The target is the D-alanyl carrier protein from Actinomycetota.

Target sequence: MDKQELEASVLDLLADICDDDAVREERDVDLFDAGLLDSMAAIELLVAIEDRFGVEIAPTAVKREEMNTVNKIIEQIGKRL

Starting antibody Fv, numbered sequentially along each chain: VH: QVQLVQSGAEVKKPGSSVKVSCKASGGSVSTFGISWVRQAPGQGLEWMGWIFSYWDLINYAQKFQGRVIITADESSNTAYMELNSLKSEDTAVYYCAKDPRDFGKSLTRDNGPYLDIWGQGTMVTVSS VL: DIVLTQTPLSLPVSLGDQASISCRSSQSLLHSNGNLFLHWYLQKPGQSPKLLIYKASNRASGVPDRFSGSGSGTDFTLKISRVEAEDLGVYFCSQSVVVPLYTFGAGTKLELK

Predicted structure:
């Protein structure tokens, strides 16, 4: 999967999880502070990442601050591919 | 193998607060999600909120927003639920319960969410 | 919000009877991965609830095979093939499709005639 394909797939996933297309444009906004990603959805995102990319990110393997923006999420997935 | 043991029964006056503890064993309180559920006498089950303390993720049911505080203390391996401004209708048994998913491992929807382990319950009576 | 409606609210039985309990959801509980996020709990008198069935049809550890769950989308059924004394209590259905989590039905009391 090239970098553009990865980014497009992650944006689609996040738009679904957050139920908001704002995530496609707000790449460096803290998703929790912006109200785009709530507490329960954050856990479901990690499940969906495994389902879609085959990438395992246990919740305690990362700090919340390493997963709190679209760009950081792309980075975490990309380095585990 | 995880067990949840709650603090003892409490009798409270209207307007006061109660803080119920839920001590985990067989696992760390920071590596799984803990919910609080209450049951008024002769009534059904009512979800109050949830915590995953490793990420400081907390979510409250709308009905309790502003009155409930859910916390966890990793050093004592204990979760807490505090309910403020008590009324007689808050008389209930309060349960803690956990999600089967181990957040120290990869999560799947095959293992949750649902509530697989429950504490024994804590009776809170609010009367004058 | 998802509403779960259980029927009947009270189910009088004799030991050895077959019992059937219904849970109807105001919205589909089918996830895109094909799983149904409807669960059943049993609360025996004086005890905390215990997980009985998860994801519509899976028995929790230690649950006898006389218990079975089934359903589709919005309509779910719990069946007990032969009621034993230890099965008496209140049965709750619950959903966990997505936040806010854990809506419960009002309960069905399984009791002796």

All structures and binding effects described here come from computation rather than measurement.

The first variant combines heavy-chain G104N, S106N and L107F in CDR-H3. In the starting design, G104 grazes target A58 and T60, S106 hydrogen-bonds to target E50 and rests against E56, and L107 packs on target V47 and P59. Taken together, the edits appear to be binding-neutral in the model, and the starting design remains the parent sequence. N104 gains a hydrogen bond to T60, N106 bonds to E56 instead of E50, and F107 extends its packing to target L46. Gains and losses may cancel, although the individual effects cannot be separated.

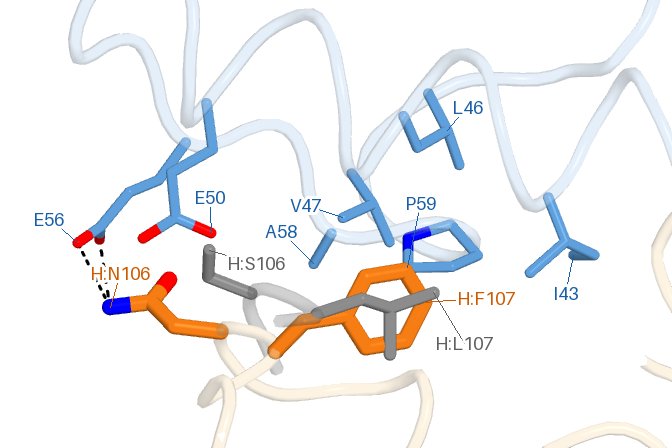
Heavy-chain L107F and S106N near target L46, V47, E50, E56 and P59, with old side chains in gray, new ones in orange and target residues in blue. In every panel, a dashed line is a polar contact in that particular model; only those that persist from model to model count as bonds in the text.

Heavy-chain T108S is paired with light-chain V99A. T108 has no steady contact with the target, while V99, in CDR-L3, packs on target M40. With both edits in place, predicted binding stays about level, and the parent sequence is unchanged. S108 brushes target E50, A99 only skims target M40 and E44, and heavy-chain W55 picks up packing on target P59. The lost valine packing is probably either minor or offset by these small gains.

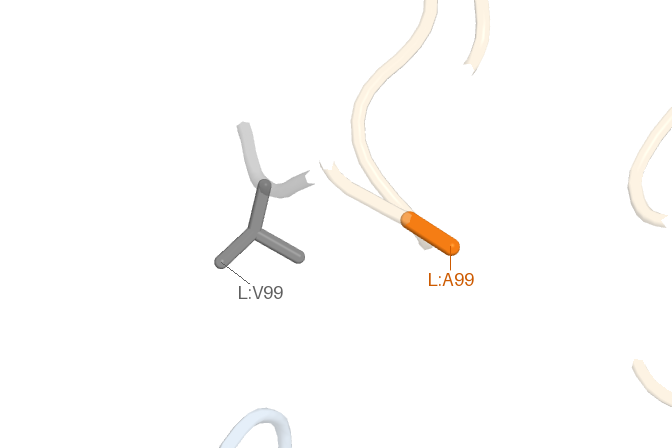
Light-chain V99A, with the old binder laid onto the new pose and no target residue close enough to be drawn.

The next variant carries heavy-chain K105S and light-chain L101H. K105 lightly touches target A58 and P59, and L101 makes no lasting contact. All told, this variant is predicted to bind the target more weakly, and it is not retained. Neither new residue engages the target, and heavy-chain W50 loses its packing on target I43. An indirect disturbance of the interface is possible, but the sparse contacts at the edited positions do not explain the result.

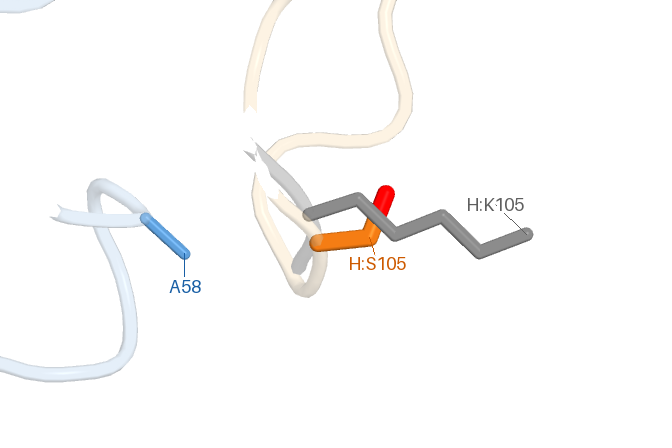
Heavy-chain K105S beside target A58.

Heavy-chain G33I places a branched hydrophobic side chain in CDR-H1, where the glycine has no steady contact. Our calculations indicate that G33I favors complex formation with the target, and it enters the parent sequence. I33 packs on target I43, a helical residue already met by several binder side chains, and probably fills space that glycine leaves open. The surroundings also adjust. Heavy-chain W55 trades packing on target V62 for K63, and the heavy-chain L107 backbone bonds to target E50, while heavy-chain F52 and S106 lose packing on target P59 and E56, respectively.

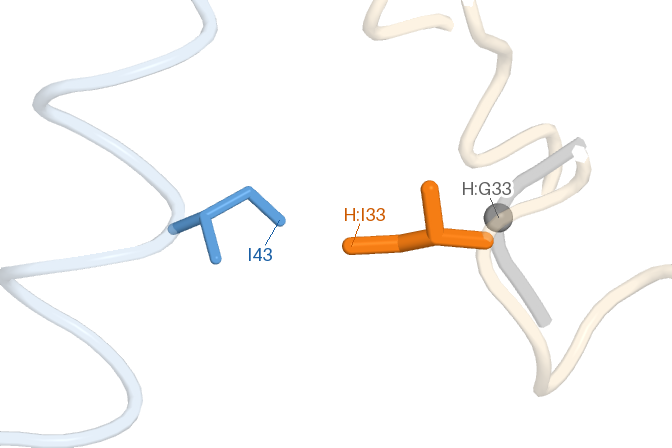
Heavy-chain G33I beside target I43.

Heavy-chain W50L shrinks a CDR-H2 residue that lies against target S39, M40 and I43. Taken on its own, W50L appears to disfavor binding strongly in the model, and the tryptophan is kept. The variant yields no reliable pose, so its contacts cannot be described. Leucine is also hydrophobic, which suggests that the breadth and flat shape of the indole ring are needed to cover this stretch of helix.

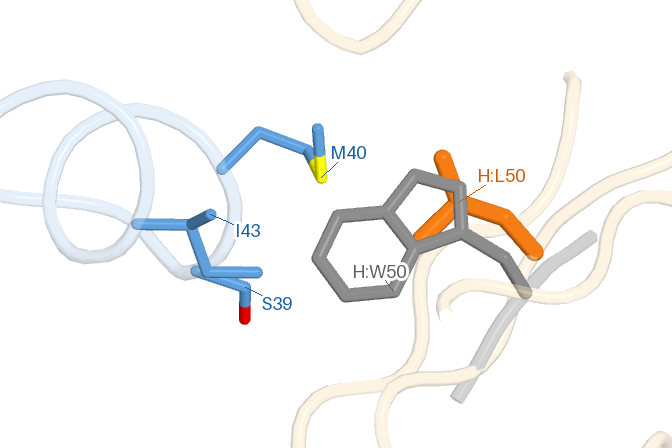
Heavy-chain W50L with target S39, M40 and I43.

Light-chain V99L and P100S alter adjacent CDR-L3 positions, of which V99 rests on target M40 and P100 has no stable contact. With the pair in place, predicted binding rises, and both edits are carried forward. L99 only grazes target M40 and E44, and S100 makes no steady contact, so the contacts do not account for the gain. Removing the proline may let the loop settle differently, but neither edit can be credited alone.

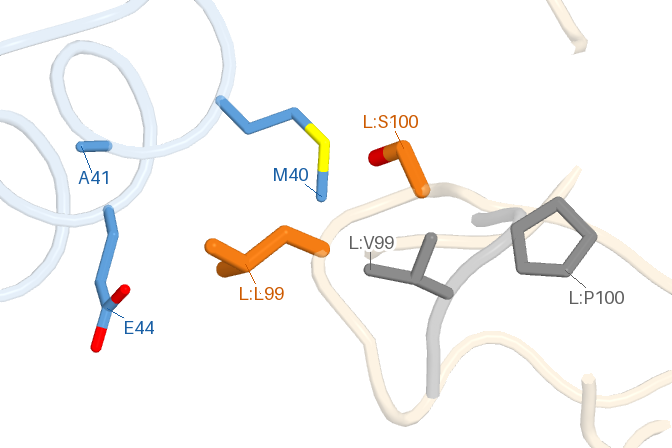
Light-chain V99L and P100S near target M40, A41 and E44, with the old binder laid onto the new pose.

Heavy-chain I58T is combined with heavy-chain L107K. I58 hydrogen-bonds through its backbone to target S39, while L107 packs on target V47 and P59 and makes a backbone hydrogen bond to E50. All told, the variant is expected to bind much more weakly, and the parent sequence stands. T58 preserves the bond to S39, as a backbone interaction permits. K107, however, leaves V47 and P59 and merely brushes E50. Heavy-chain F103 also loses target I43, and heavy-chain S106 loses its bond to E50. The likelier cause is the replacement of leucine by a charged residue at a nonpolar patch, although I58T may contribute.

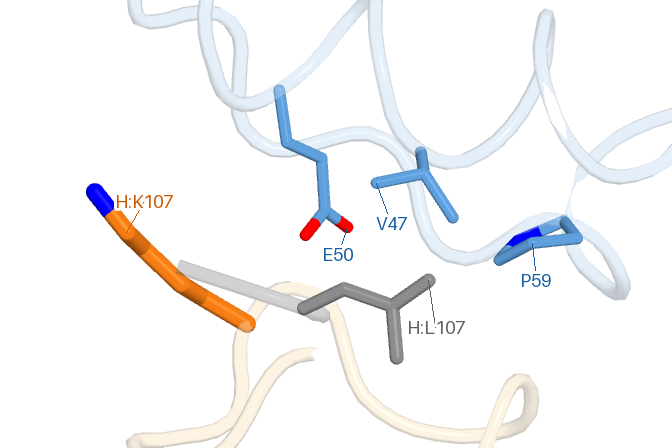
Heavy-chain L107K with target V47, E50 and P59.

Heavy-chain F52W enlarges a CDR-H2 ring that packs on target I43, and the accompanying heavy-chain G112V changes a CDR-H3 residue with no steady contact. Our calculations indicate that the pair favors complex formation, and both edits join the parent sequence. W52 packs on target L46 and P59 instead of I43, which heavy-chain I33 already covers. V112 remains out of steady contact. Heavy-chain W50 loses target M40, and heavy-chain L107 loses its backbone bond to target E50. The larger ring plausibly spans the hydrophobic surface better, though an effect of V112 on loop shape cannot be excluded.

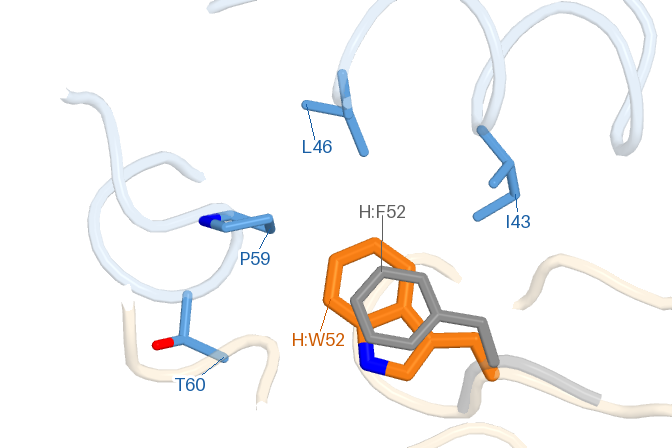
Heavy-chain F52W with target I43, L46, P59 and T60.

Heavy-chain L107E and light-chain L101K each replace a leucine with a charged residue. L107 sits on target V47 and P59, whereas L101 has no persistent contact. Taken together, the edits appear to disfavor binding sharply in the model, and neither is kept. K101 reaches target M40 and heavy-chain Y54 gains target P59, but E107 has no steady hold on the target. Heavy-chain F103 loses its backbone bonding to target T60, and heavy-chain S106 loses packing on target E56. A carboxylate is poorly suited to a nonpolar patch bordered by acidic E50, so E107 may dislodge this part of CDR-H3, although its effect is not isolated.

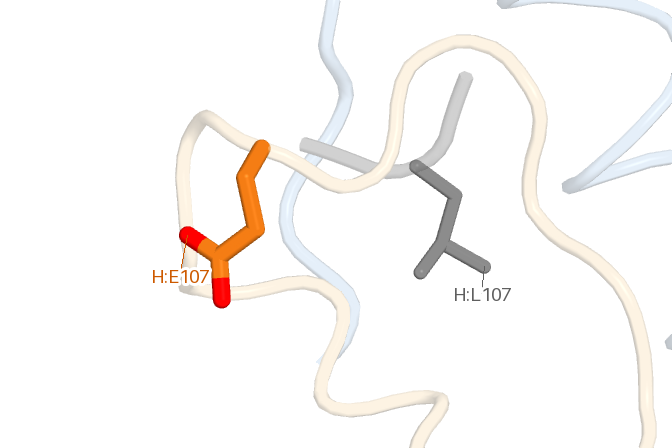
Heavy-chain L107E, with the old binder laid onto the new pose and no target residue near enough to be shown.

Heavy-chain G104D, R109P and N111Q all fall in CDR-H3. In the parent sequence, G104 skims target A58 and T60, R109 forms a salt bridge with target D51, and N111 has no steady contact. With these edits in place, computed binding rises, and all three are carried forward. D104 hydrogen-bonds to T60, P109 packs on target V47 and D51, and Q111 makes no lasting contact. Heavy-chain W50 regains target M40, while heavy-chain Y54 loses its bond to the T60 backbone. The new packing and hydrogen bond, perhaps with a loop stiffened by proline, may outweigh the lost salt bridge, but the gain belongs to the set as a whole.

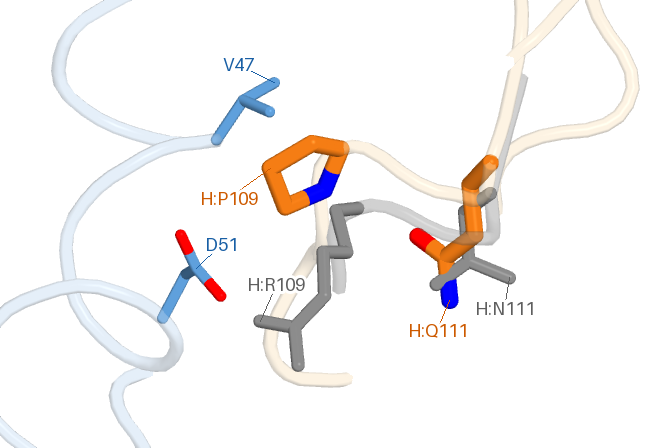
Heavy-chain R109P and N111Q, shown with target V47 and D51.

Heavy-chain L57Y is tested with heavy-chain P109K. L57, in CDR-H2, nestles against target F32, S39, A42 and I43, and P109 rests on target V47 and D51. All told, the variant is predicted to bind far more weakly, and it is set aside. Y57 keeps F32, S39 and A42 but loses I43, while K109 forms a salt bridge with D51 and gives up V47. Heavy-chain I33 and W50 also lose I43, and W50 loses S39, despite gains by heavy-chain Y54 and W55 at target T60 and V62. The bulkier tyrosine may push its neighbors off the helix, and restoring a salt bridge at position 109 does not appear to compensate.

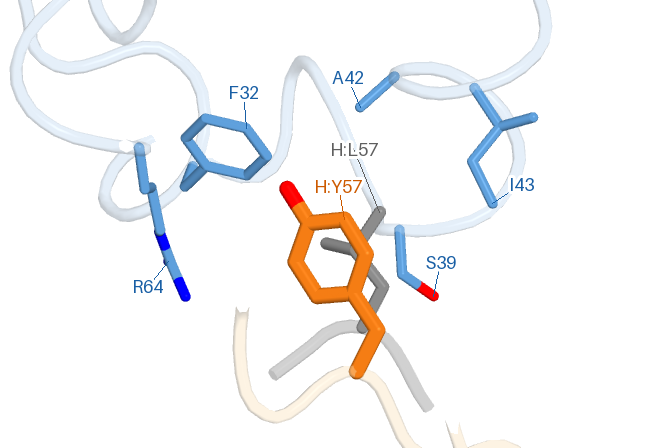
Heavy-chain L57Y with target F32, S39, A42, I43 and R64.

Another variant combines heavy-chain W55Y, F103V and D104T. W55 packs on target F32, L46, K63, R64 and M67, hydrogen-bonds to the V62 backbone, and uses its own backbone to bond to R64. F103 packs on target I43 and P59 and bonds through its backbone to T60, which D104 also engages. Our calculations indicate that the combination strongly disfavors complex formation, so the parent sequence is retained. No dependable pose emerges. Shrinking both aromatic residues probably removes much of the buried surface, but the loss cannot be assigned to any one edit.

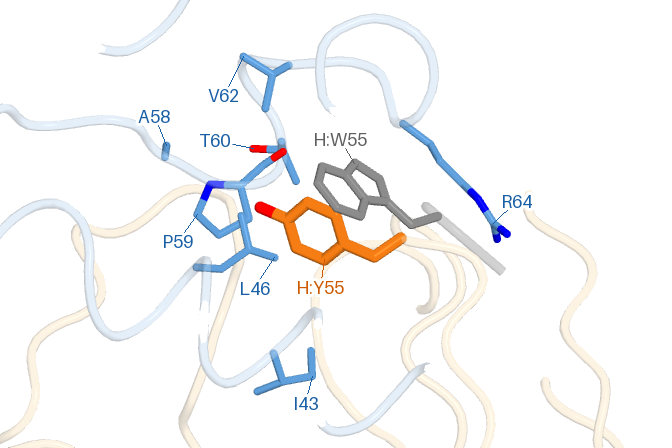
Heavy-chain W55Y near target L46, P59, V62 and R64, with the variant laid onto the earlier design's pose.

Heavy-chain T31I changes a CDR-H1 residue that just reaches target T60, and heavy-chain F103H changes the ring that lies on target I43 and P59. Taken together, they appear to disfavor binding markedly in the model, and neither is adopted. I31 packs on T60, and H103 keeps P59 and the backbone bonding to T60 but loses I43. Heavy-chain I33 also leaves I43, heavy-chain D104 loses its bond to T60, and light-chain L99 loses target M40. Heavy-chain Y54 and W55 gain contacts with target T60 and A42. The smaller, more polar histidine may cover I43 poorly, although I31 could also crowd the region around T60.

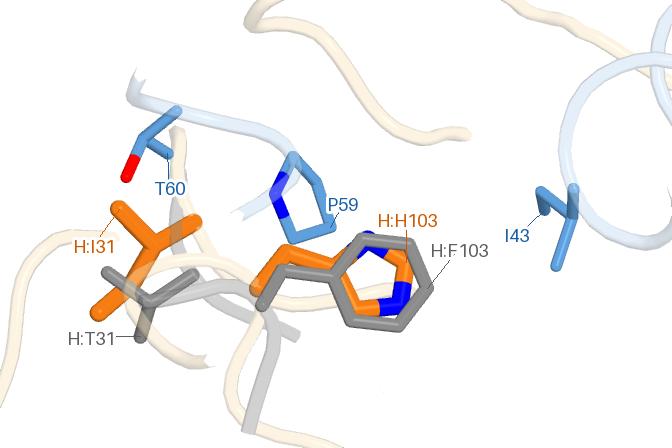
Heavy-chain F103H and T31I with target I43, P59 and T60.

Heavy-chain I58R, R101K and L107E are introduced together. I58 makes its backbone bond to target S39, R101 lightly touches target I43 and V47, and L107 now packs on target L46, V47 and P59. With these edits in place, predicted binding falls steeply, and the parent sequence is unchanged. The complex has no well-defined pose. The result agrees with the earlier variants that put a charge at position 107, but each of them also carries another edit, so the attribution remains an inference.

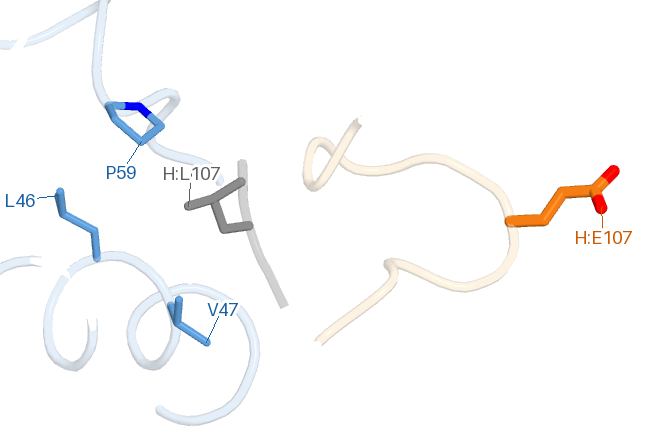
Heavy-chain L107E near target L46, V47 and P59, with the variant laid onto the earlier design's pose.

Heavy-chain L107F alone substitutes an aromatic ring for the leucine that meets target L46, V47 and P59. All told, the L107F variant is predicted to bind much more weakly, and leucine is kept. F107 retains V47 and makes a backbone bond to target E50, but loses L46 and P59. Heavy-chain I33, W50 and S106 lose target I43, M40 and E50, respectively, while heavy-chain Y54 gains a bond to the target T60 backbone and light-chain L99 reaches I43. The same edit was part of a neutral variant in the starting design, so its effect probably depends on context. One possibility is that heavy-chain W52, which now occupies L46 and P59, leaves too little room for another ring.

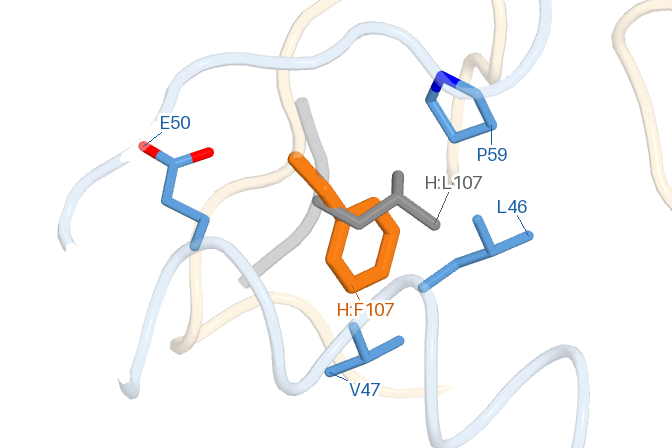
Heavy-chain L107F with target L46, V47, E50 and P59.

The best design carries heavy-chain G33I, F52W, G104D, R109P, N111Q and G112V with light-chain V99L and P100S. It is predicted to bind far better than the starting design, and its interface is modelled with confidence.

Final sequence: VH: QVQLVQSGAEVKKPGSSVKVSCKASGGSVSTFIISWVRQAPGQGLEWMGWIWSYWDLINYAQKFQGRVIITADESSNTAYMELNSLKSEDTAVYYCAKDPRDFDKSLTPDQVPYLDIWGQGTMVTVSS VL: DIVLTQTPLSLPVSLGDQASISCRSSQSLLHSNGNLFLHWYLQKPGQSPKLLIYKASNRASGVPDRFSGSGSGTDFTLKISRVEAEDLGVYFCSQSVVLSLYTFGAGTKLELK

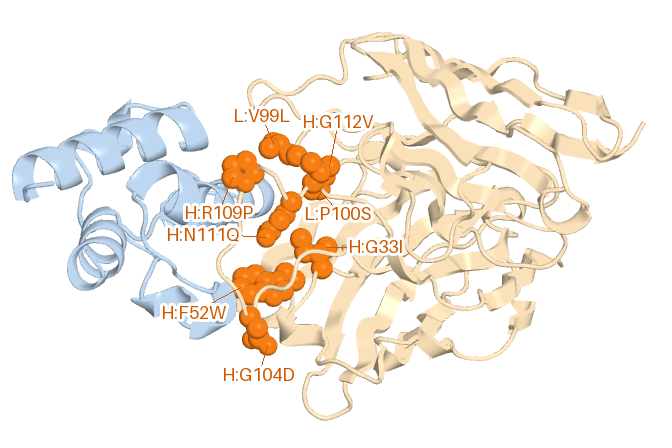
The whole final complex, with the target in pale blue, the binder in pale orange and side chains that differ from the start as orange spheres.

For this target, the predictions favor close-fitting hydrophobic coverage of helical M40, I43, L46 and V47, together with P59. Heavy-chain W50 supplies a broad ring over target S39, M40 and I43, and heavy-chain I33 adds aliphatic packing on I43; these are the preferences that single edits support most directly, along with leucine at heavy-chain 107 against target L46, V47 and P59. Combined edits suggest keeping tryptophans at heavy-chain 52 and 55, the latter spanning target F32, L46, R64 and M67, as well as leucine at heavy-chain 57 and phenylalanine at heavy-chain 103.

Around this core, the favored design bonds to target S39 through the heavy-chain I58 backbone, to target T60 through the heavy-chain F103 backbone and D104, and to target E50 through heavy-chain S106. Heavy-chain P109 covers target V47 and D51, and light-chain L99 and L101 rest on target M40. The predictions argue against shrinking the large aromatic residues, placing charge at heavy-chain 107, adding bulk at heavy-chain 57 or 107 once the core is filled, and trading packing for a salt bridge to target D51. Above all, they favor keeping target I43 covered, since lost packing there recurs among the variants expected to bind more weakly.